# Side-chain substitutions in a minibinder against the UPF0102 protein HMPREF9290_1074

The target is HMPREF9290_1074, a UPF0102 family protein from Bacillota. The site considered here combines a helix near its N-terminus with a loop and strand near its C-terminus, and presents aromatic and aliphatic side chains bordered by charged ones.

Target sequence: MTTYKKTVGDFGEDLVEEYLRNKGYDILYRNFRKPFGEIDIIARIDEIVVFVEVKTRKNKYFANPSEAVTISKQQKIIKASQAYLMENDLTDSIIRFDVAEVIRVDWEINYIENAF

Starting minibinder, 82 residues: SREALFRQAERVARRIMRIIRRFLRDIREGNPDLEITIERQSFRVEGNNLKVTVTVRIRDKRDPSRESTLIIPITRDLRVPQ

Backbone model:
Amino acid sequence: MTTYKKTVGDFGEDLVEEYLRNKGYDILYRNFRKPFGEIDIIARIDEIVVFVEVKTRKNKYFANPSEAVTISKQQKIIKASQAYLMENDLTDSIIRFDVAEVIRVDWEINYIENAF
Amino acid sequence: SREALFRQAERVARRIMRIIRRFLRDIREGNPDLEITIERQSFRVEGNNLKVTVTVRIRDKRDPSRESTLIIPITRDLRVPQ
């Protein structure tokens, strides 16, 4: 079942995927889920495996502190990334954790490499 | 150059429109009682940004006296690395 609000969330992630492709990334996987964590987008550029968290913001001029990726969330993403790497025989890869902020007012993307 | 900027704008605009059309298709499939149409699409390059605005009319087939407009404004930085 797809609801109107659920489809809007998917829209933001689709836009981030196209942003990454336009920047030369290969998209390896979307919505990788484990009981202990999940990753929105897994990509690769120049032999670097990149784990991307997609978050929303109301606008680019007013940051809400509750929109930050918490330490607890960061640890869950790291655990899920380890599972992905093991499952795909990529444990020797150079890795990076990025955050893509989607600005809901105009769907602009503020992309932060090496966010954590 | 200005020519390169407009070529990039065209590429990005085509990709954005593909995503918007897929988004609207998914809404239609999940909401068969809604009639969803694109009324207007505009593309503007302002400085180094592409501004895309798509206006979507949404009607509930069960209550056609009520319709709504969804405006999807998208901004993209067109500057390429290199």

Initially, the binder's first helix lays I19, I20 and F23 around target F11, while its third strand runs past target D106, W107 and I109. All structures and binding effects described here are model predictions, and experiments might show something different.

## 1. E10R/R79K

The E10R/R79K mutant is more likely to bind than the starting design, by the model. Binder position 10 stays clear of the target, and either side chain at 79 only grazes target K23. Elsewhere, binder R76 gains a salt bridge to target E18, and binder Q8 replaces R15 in hydrogen bonding to target N22, although binder I72 and T75 lose interactions. The benefit appears indirect and cannot be assigned to either substitution. Both are carried forward.

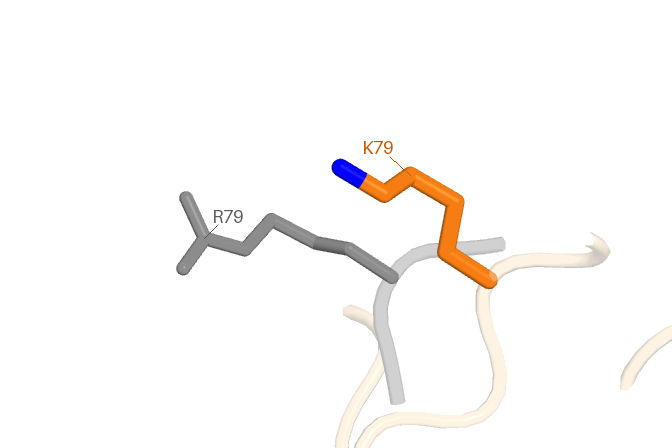
Close-up of R79K, with the old side chain gray and the new one orange; target residues, blue in these views, are here too distant to be drawn. Each close-up shows one of several predicted models, with close polar atoms joined by dashes; the discussion ignores those that don't recur across predictions.

## 2. I27D

I27D is predicted to diminish binding severely relative to the best design so far. The isoleucine, on the binder's first helix, only brushes target T7, yet the mutant cannot be placed reliably on the target. So light a contact does not explain the loss, though aspartate may destabilize the helix or sit poorly among nonpolar neighbors.

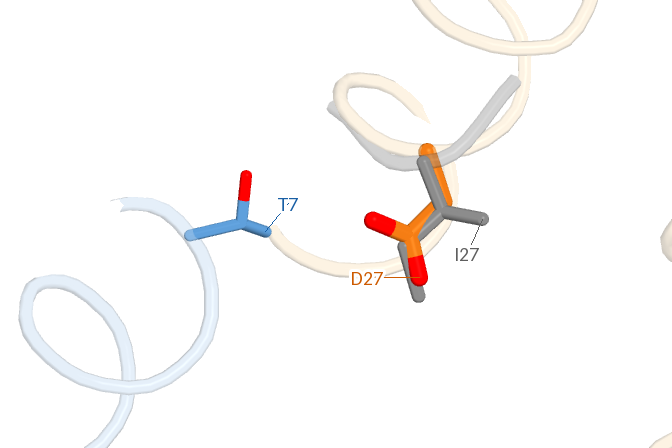
I27D beside target T7, with the mutant laid onto the earlier design's pose.

## 3. I74F

I74F comes out behind in the prediction. Isoleucine on the binder's third strand rests against target W107, whereas phenylalanine also reaches target F11 and L15. Broader contact does not help here, perhaps because the ring crowds the junction between the target's helix and strand.

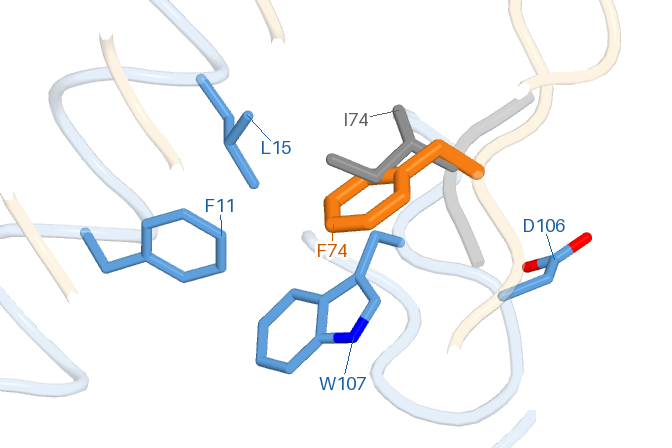
I74F among target F11, L15, D106 and W107.

## 4. V12L

With V12L, predicted binding is essentially unchanged. Both side chains skim target E18 and N22 from the binder's helix, so the extra carbon adds little. Binder Q8 and R76 lose hydrogen bonds to the target without evident cost, and valine is retained.

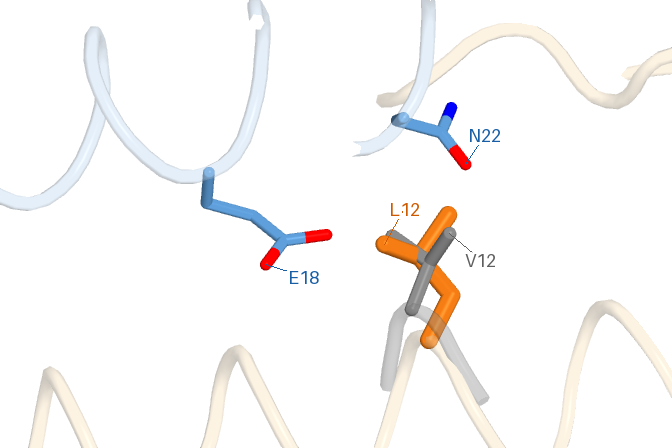
V12L near target E18 and N22.

## 5. V12K/D26K/D77G/Q82R

The model finds V12K/D26K/D77G/Q82R less likely to bind. Binder K26 turns a like-charge approach to target D10 into a salt bridge and meets target T7. However, G77 gives up the aspartate's salt bridge to target K23 and backbone hydrogen bond to target N22, while binder K12 and R82 offer little or no contact. The pose shifts, and losses on the strand may outweigh the new charge pair.

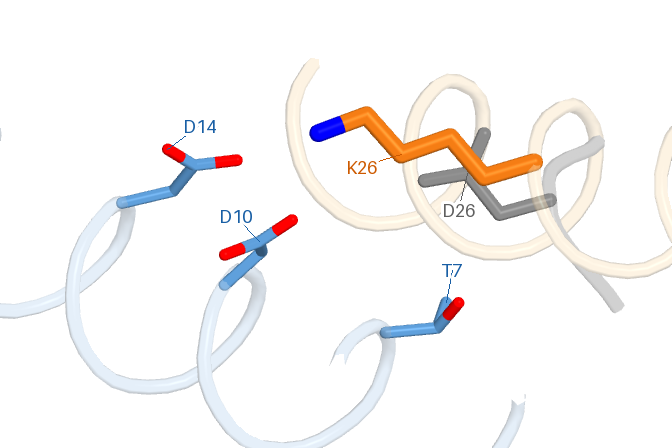
D26K with target T7, D10 and D14.

## 6. I20R

I20R falls far behind in the prediction. The isoleucine lies against target F11, and with arginine the model finds no dependable arrangement of the complex. A long, charged side chain probably cannot be accommodated in this hydrophobic part of the interface.

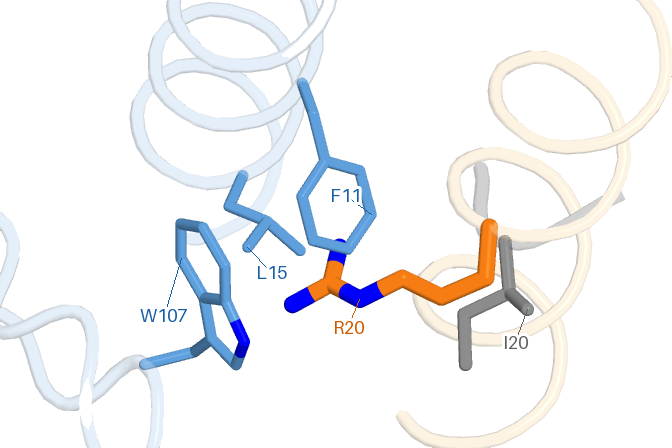
I20R laid onto the earlier design's pose, with target F11, L15 and W107.

## 7. P73K

P73K makes no appreciable difference to predicted binding. Proline in the binder's third strand sits against target D106, whereas lysine only skirts target V105, D106 and W107. The proline's contact seems dispensable, but the substitution is not adopted.

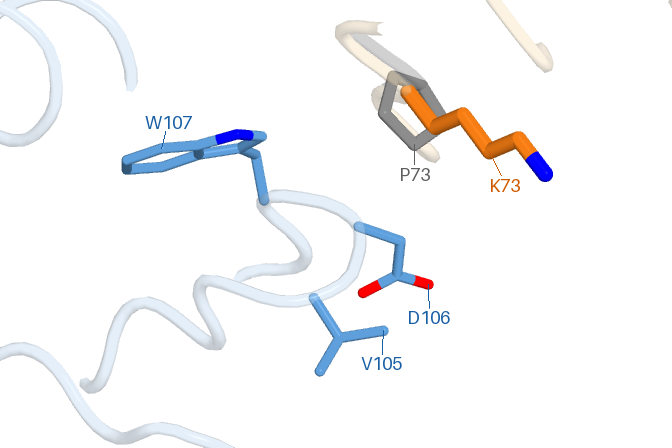
P73K beside target V105, D106 and W107.

## 8. Q8L/P81W

Together, Q8L/P81W are predicted to diminish binding. In the binder's terminal loop, tryptophan covers target N22 and K23, where proline hardly reached N22. Leucine at binder position 8, however, cannot form the glutamine's hydrogen bond to target N22. Either that loss or the added bulk could be responsible.

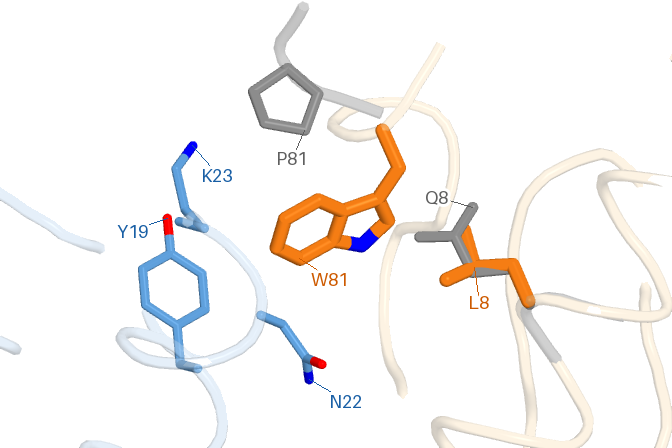
P81W and Q8L with target Y19, N22 and K23, the old binder laid onto the new pose.

## 9. R76M

R76M is predicted to boost binding greatly. Arginine on the binder's third strand forms a salt bridge with target E18, hydrogen bonds to the backbone of target W107 and contacts target I109. Methionine trades these for packing against target E18 and Y19, while neighboring binder T75 regains a hydrogen bond to target D106 and meets target E108. A flexible nonpolar chain plausibly fits this surface without the cost of partly burying a charge. M76 joins the best design so far.

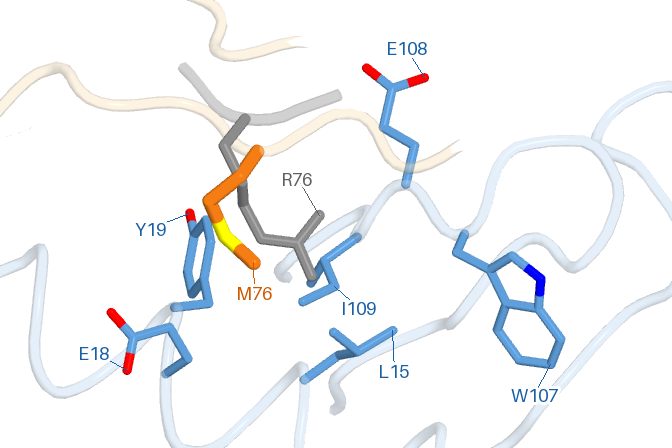
R76M among target L15, E18, Y19, W107, E108 and I109.

## 10. I27L

By the model, I27L is less likely to bind. Leucine settles against target Y4 and T7, where isoleucine only brushes T7. Elsewhere, binder K79 and P81 release target K23, and binder T75 loses a hydrogen bond to target D106. Closer packing at one end of the site may come at the expense of the other.

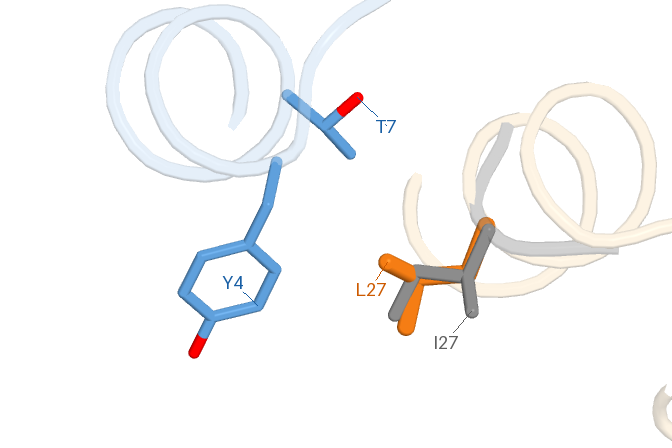
I27L beside target Y4 and T7.

## 11. R15M/D77I

R15M/D77I trails the best design so far in the prediction. Binder M15 preserves the arginine's packing against target E18. Binder I77 keeps the backbone hydrogen bond to target N22 and lies against target Y19 and K23, but forfeits the salt bridge to K23. As with mutant 5, this suggests a role for the aspartate, although neither mutant isolates it.

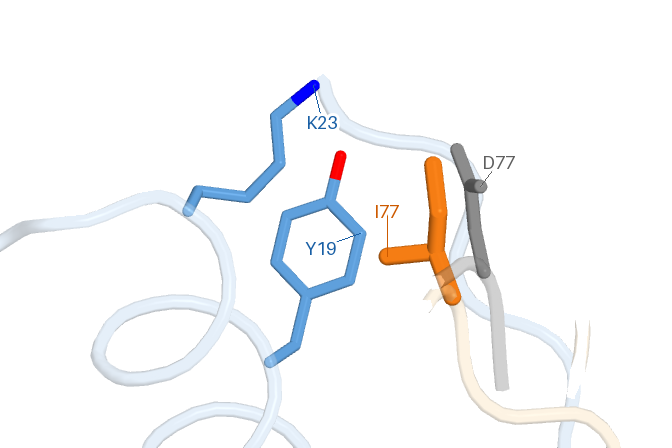
D77I with target Y19 and K23.

## 12. K79R

The reversal K79R leaves predicted binding about level. Both loop residues make a backbone hydrogen bond with target K23, although arginine brings its positive charge close to that lysine. Binder K79 stays, but the tie hints that E10R matters more in the first mutant.

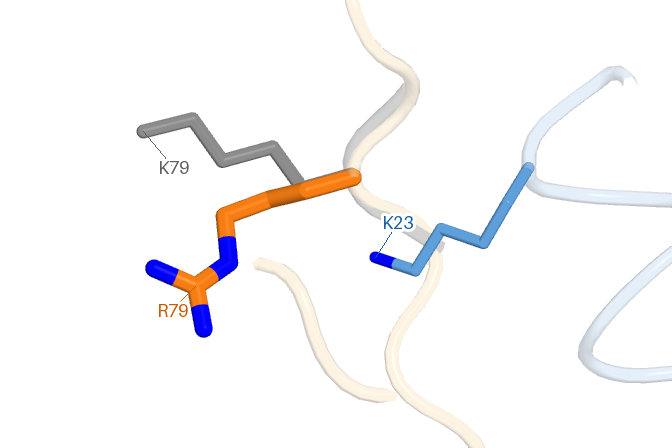
K79R next to target K23.

## 13. F23D

F23D is far less likely to bind, according to the model. The phenylalanine on the binder's helix spans target T7, V8 and F11, whereas aspartate keeps only F11, and binder I19 loses contact with target L15. The likely penalty is a smaller nonpolar surface combined with a charge beside an aromatic ring.

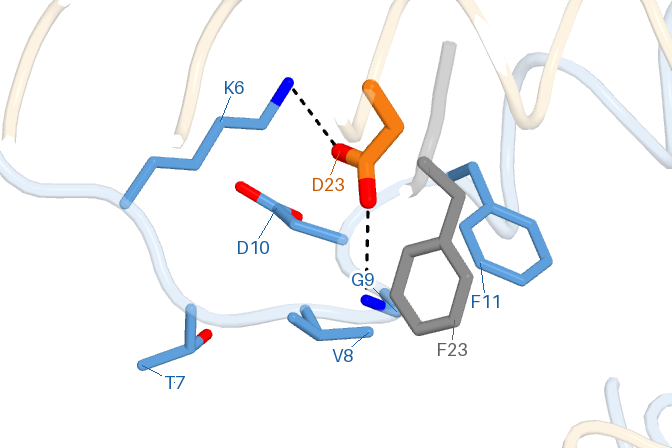
F23D against the target helix from K6 to F11.

## 14. F23K/L78H

A large drop in binding is predicted for F23K/L78H. Binder K23 still meets target F11 and adds a salt bridge to target D14, but leaves target T7 and V8. In the loop, binder H78 loses the leucine's backbone hydrogen bond to target N22. Both substitutions may contribute, and the salt bridge apparently fails to compensate.

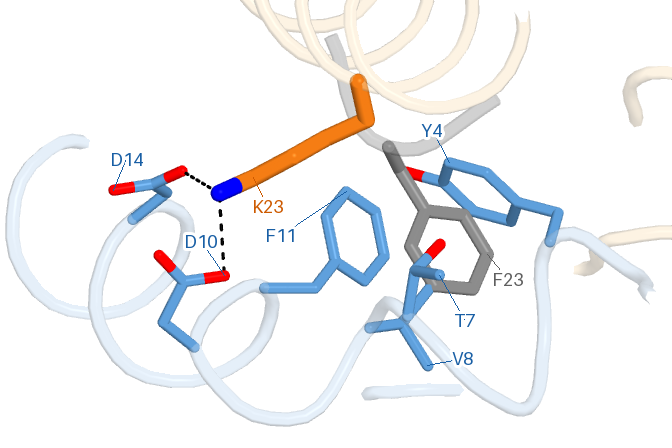
F23K with target Y4, T7, V8, D10, F11 and D14.

## 15. I19N/D26Y/I74L/K79Y

The combination I19N/D26Y/I74L/K79Y comes out far behind in the prediction. Beforehand, binder I19 contacts target F11, D14 and L15, binder I74 meets target L15 and W107, and binder D26 and K79 lie by target D10 and K23, respectively. The mutant yields no trustworthy pose for comparison. Polar asparagine in the hydrophobic center is a plausible cause, but the effects cannot be separated.

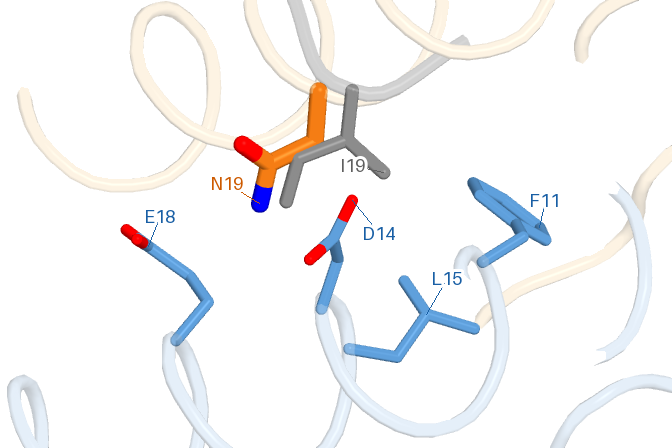
I19N with target F11, D14, L15 and E18.

## 16. M76V/P81L

M76V/P81L is predicted to diminish binding sharply. Valine loses the methionine's contacts with target E18 and Y19 and only grazes target N22, while leucine loses the proline's contact with target K23. Binder T75 also parts from target D106 and E108. Valine may be too short to anchor the strand, though the loop substitution could share the blame.

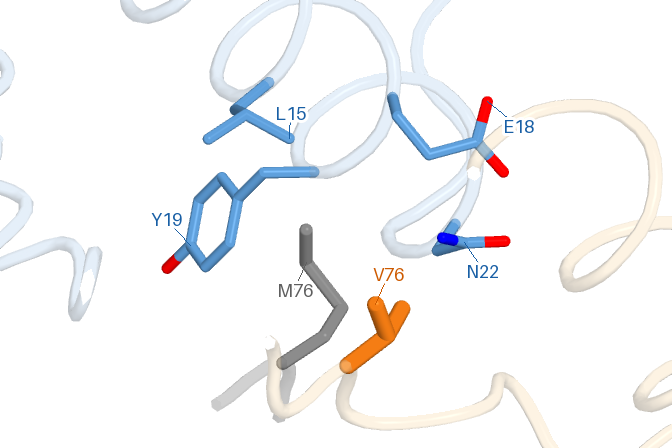
M76V near target L15, E18, Y19 and N22.

## 17. I20V/D26N/Q41H/I58P

I20V/D26N/Q41H/I58P comes out ahead in the prediction. Binder V20 maintains contact with target F11, and N26, lightly touching target T7, removes a negative charge near target D10. Binder H41 and P58, in the first and second strands, do not engage the target. Relief of repulsion is a reasonable but unisolated explanation, and the gain comes despite binder I74 leaving target L15 and binder D77 losing its hydrogen bond to target N22. All four substitutions are carried forward.

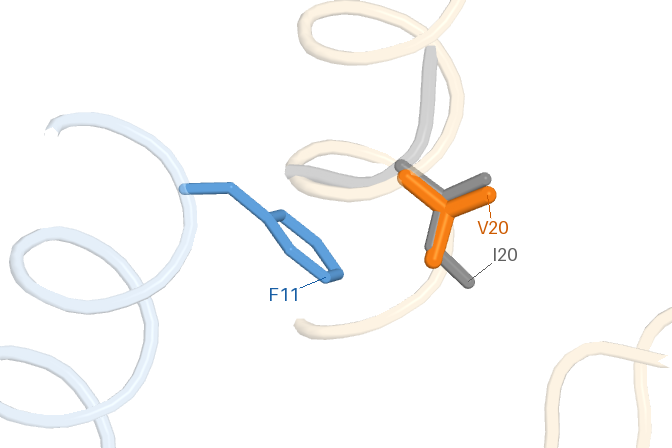
I20V against target F11.

## 18. I74Y

With I74Y, the binder is much less likely to bind, by the model. Tyrosine adds target L15 to the isoleucine's contact with target W107, but adjacent binder T75 loses its hydrogen bonds to target D106 and its contact with target E108. Together with I74F, this suggests that aromatic rings fit poorly here, with the larger tyrosine also displacing the strand.

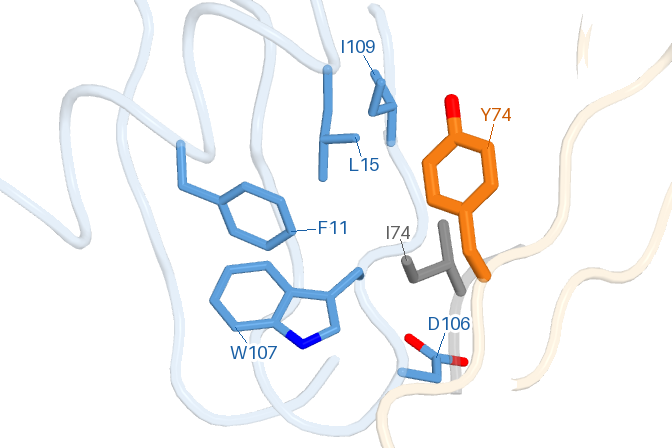
I74Y among target F11, L15, D106, W107 and I109.

## 19. F23V

F23V lowers predicted binding. Valine retains target F11 but no longer reaches target T7 and V8, and binder I19 again loses target L15. The penalty is milder than in the mutants with a charge here, suggesting that both size and nonpolar character matter.

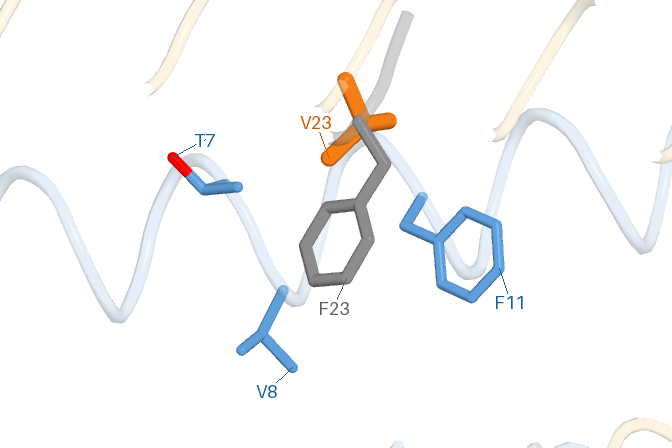
F23V with target T7, V8 and F11.

## The resulting design and the target's preferences

The best design overall is mutant 17, which carries E10R/I20V/D26N/Q41H/I58P/R76M/R79K relative to the start. It is predicted to be far more likely to bind than the starting design, and its interface is modelled with confidence.

Final sequence: SREALFRQARRVARRIMRIVRRFLRNIREGNPDLEITIERHSFRVEGNNLKVTVTVRPRDKRDPSRESTLIIPITMDLKVPQ

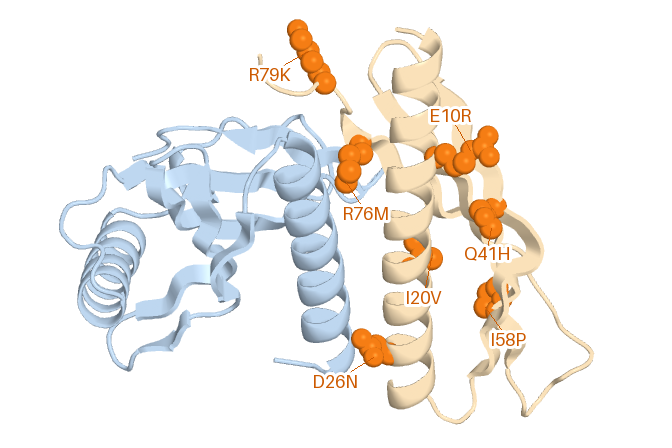
The final complex, with the target pale blue, the binder pale orange and side chains that differ from the start as orange spheres.

The predictions favor a nonpolar helical face around target F11, with aliphatic residues at binder positions 19 and 20 and phenylalanine at 23 to reach target T7 and V8. Isoleucine is preferred to leucine or aspartate at binder position 27. Along the edge, binder R15 and R22 pair with target E18 and D14, binder Q8 hydrogen bonds to target N22, and neutral asparagine at 26 may suit nearby target D10.

On the binder's third strand, the clearest predicted gain comes from methionine at 76, long and nonpolar against target E18 and Y19. The favored arrangement also keeps binder I74 against target W107, binder T75 hydrogen bonded to target D106, and binder D77 paired with target K23, followed by a loop making backbone hydrogen bonds with target N22 and K23. Binder positions 12, 73 and 79 tolerate the single substitutions tried.

The predictions argue against charge at binder positions 20 and 23, a small side chain at 23, aspartate at 27 and aromatic rings at 74. They also discourage adding local packing or a salt bridge at the expense of established contacts elsewhere in the site.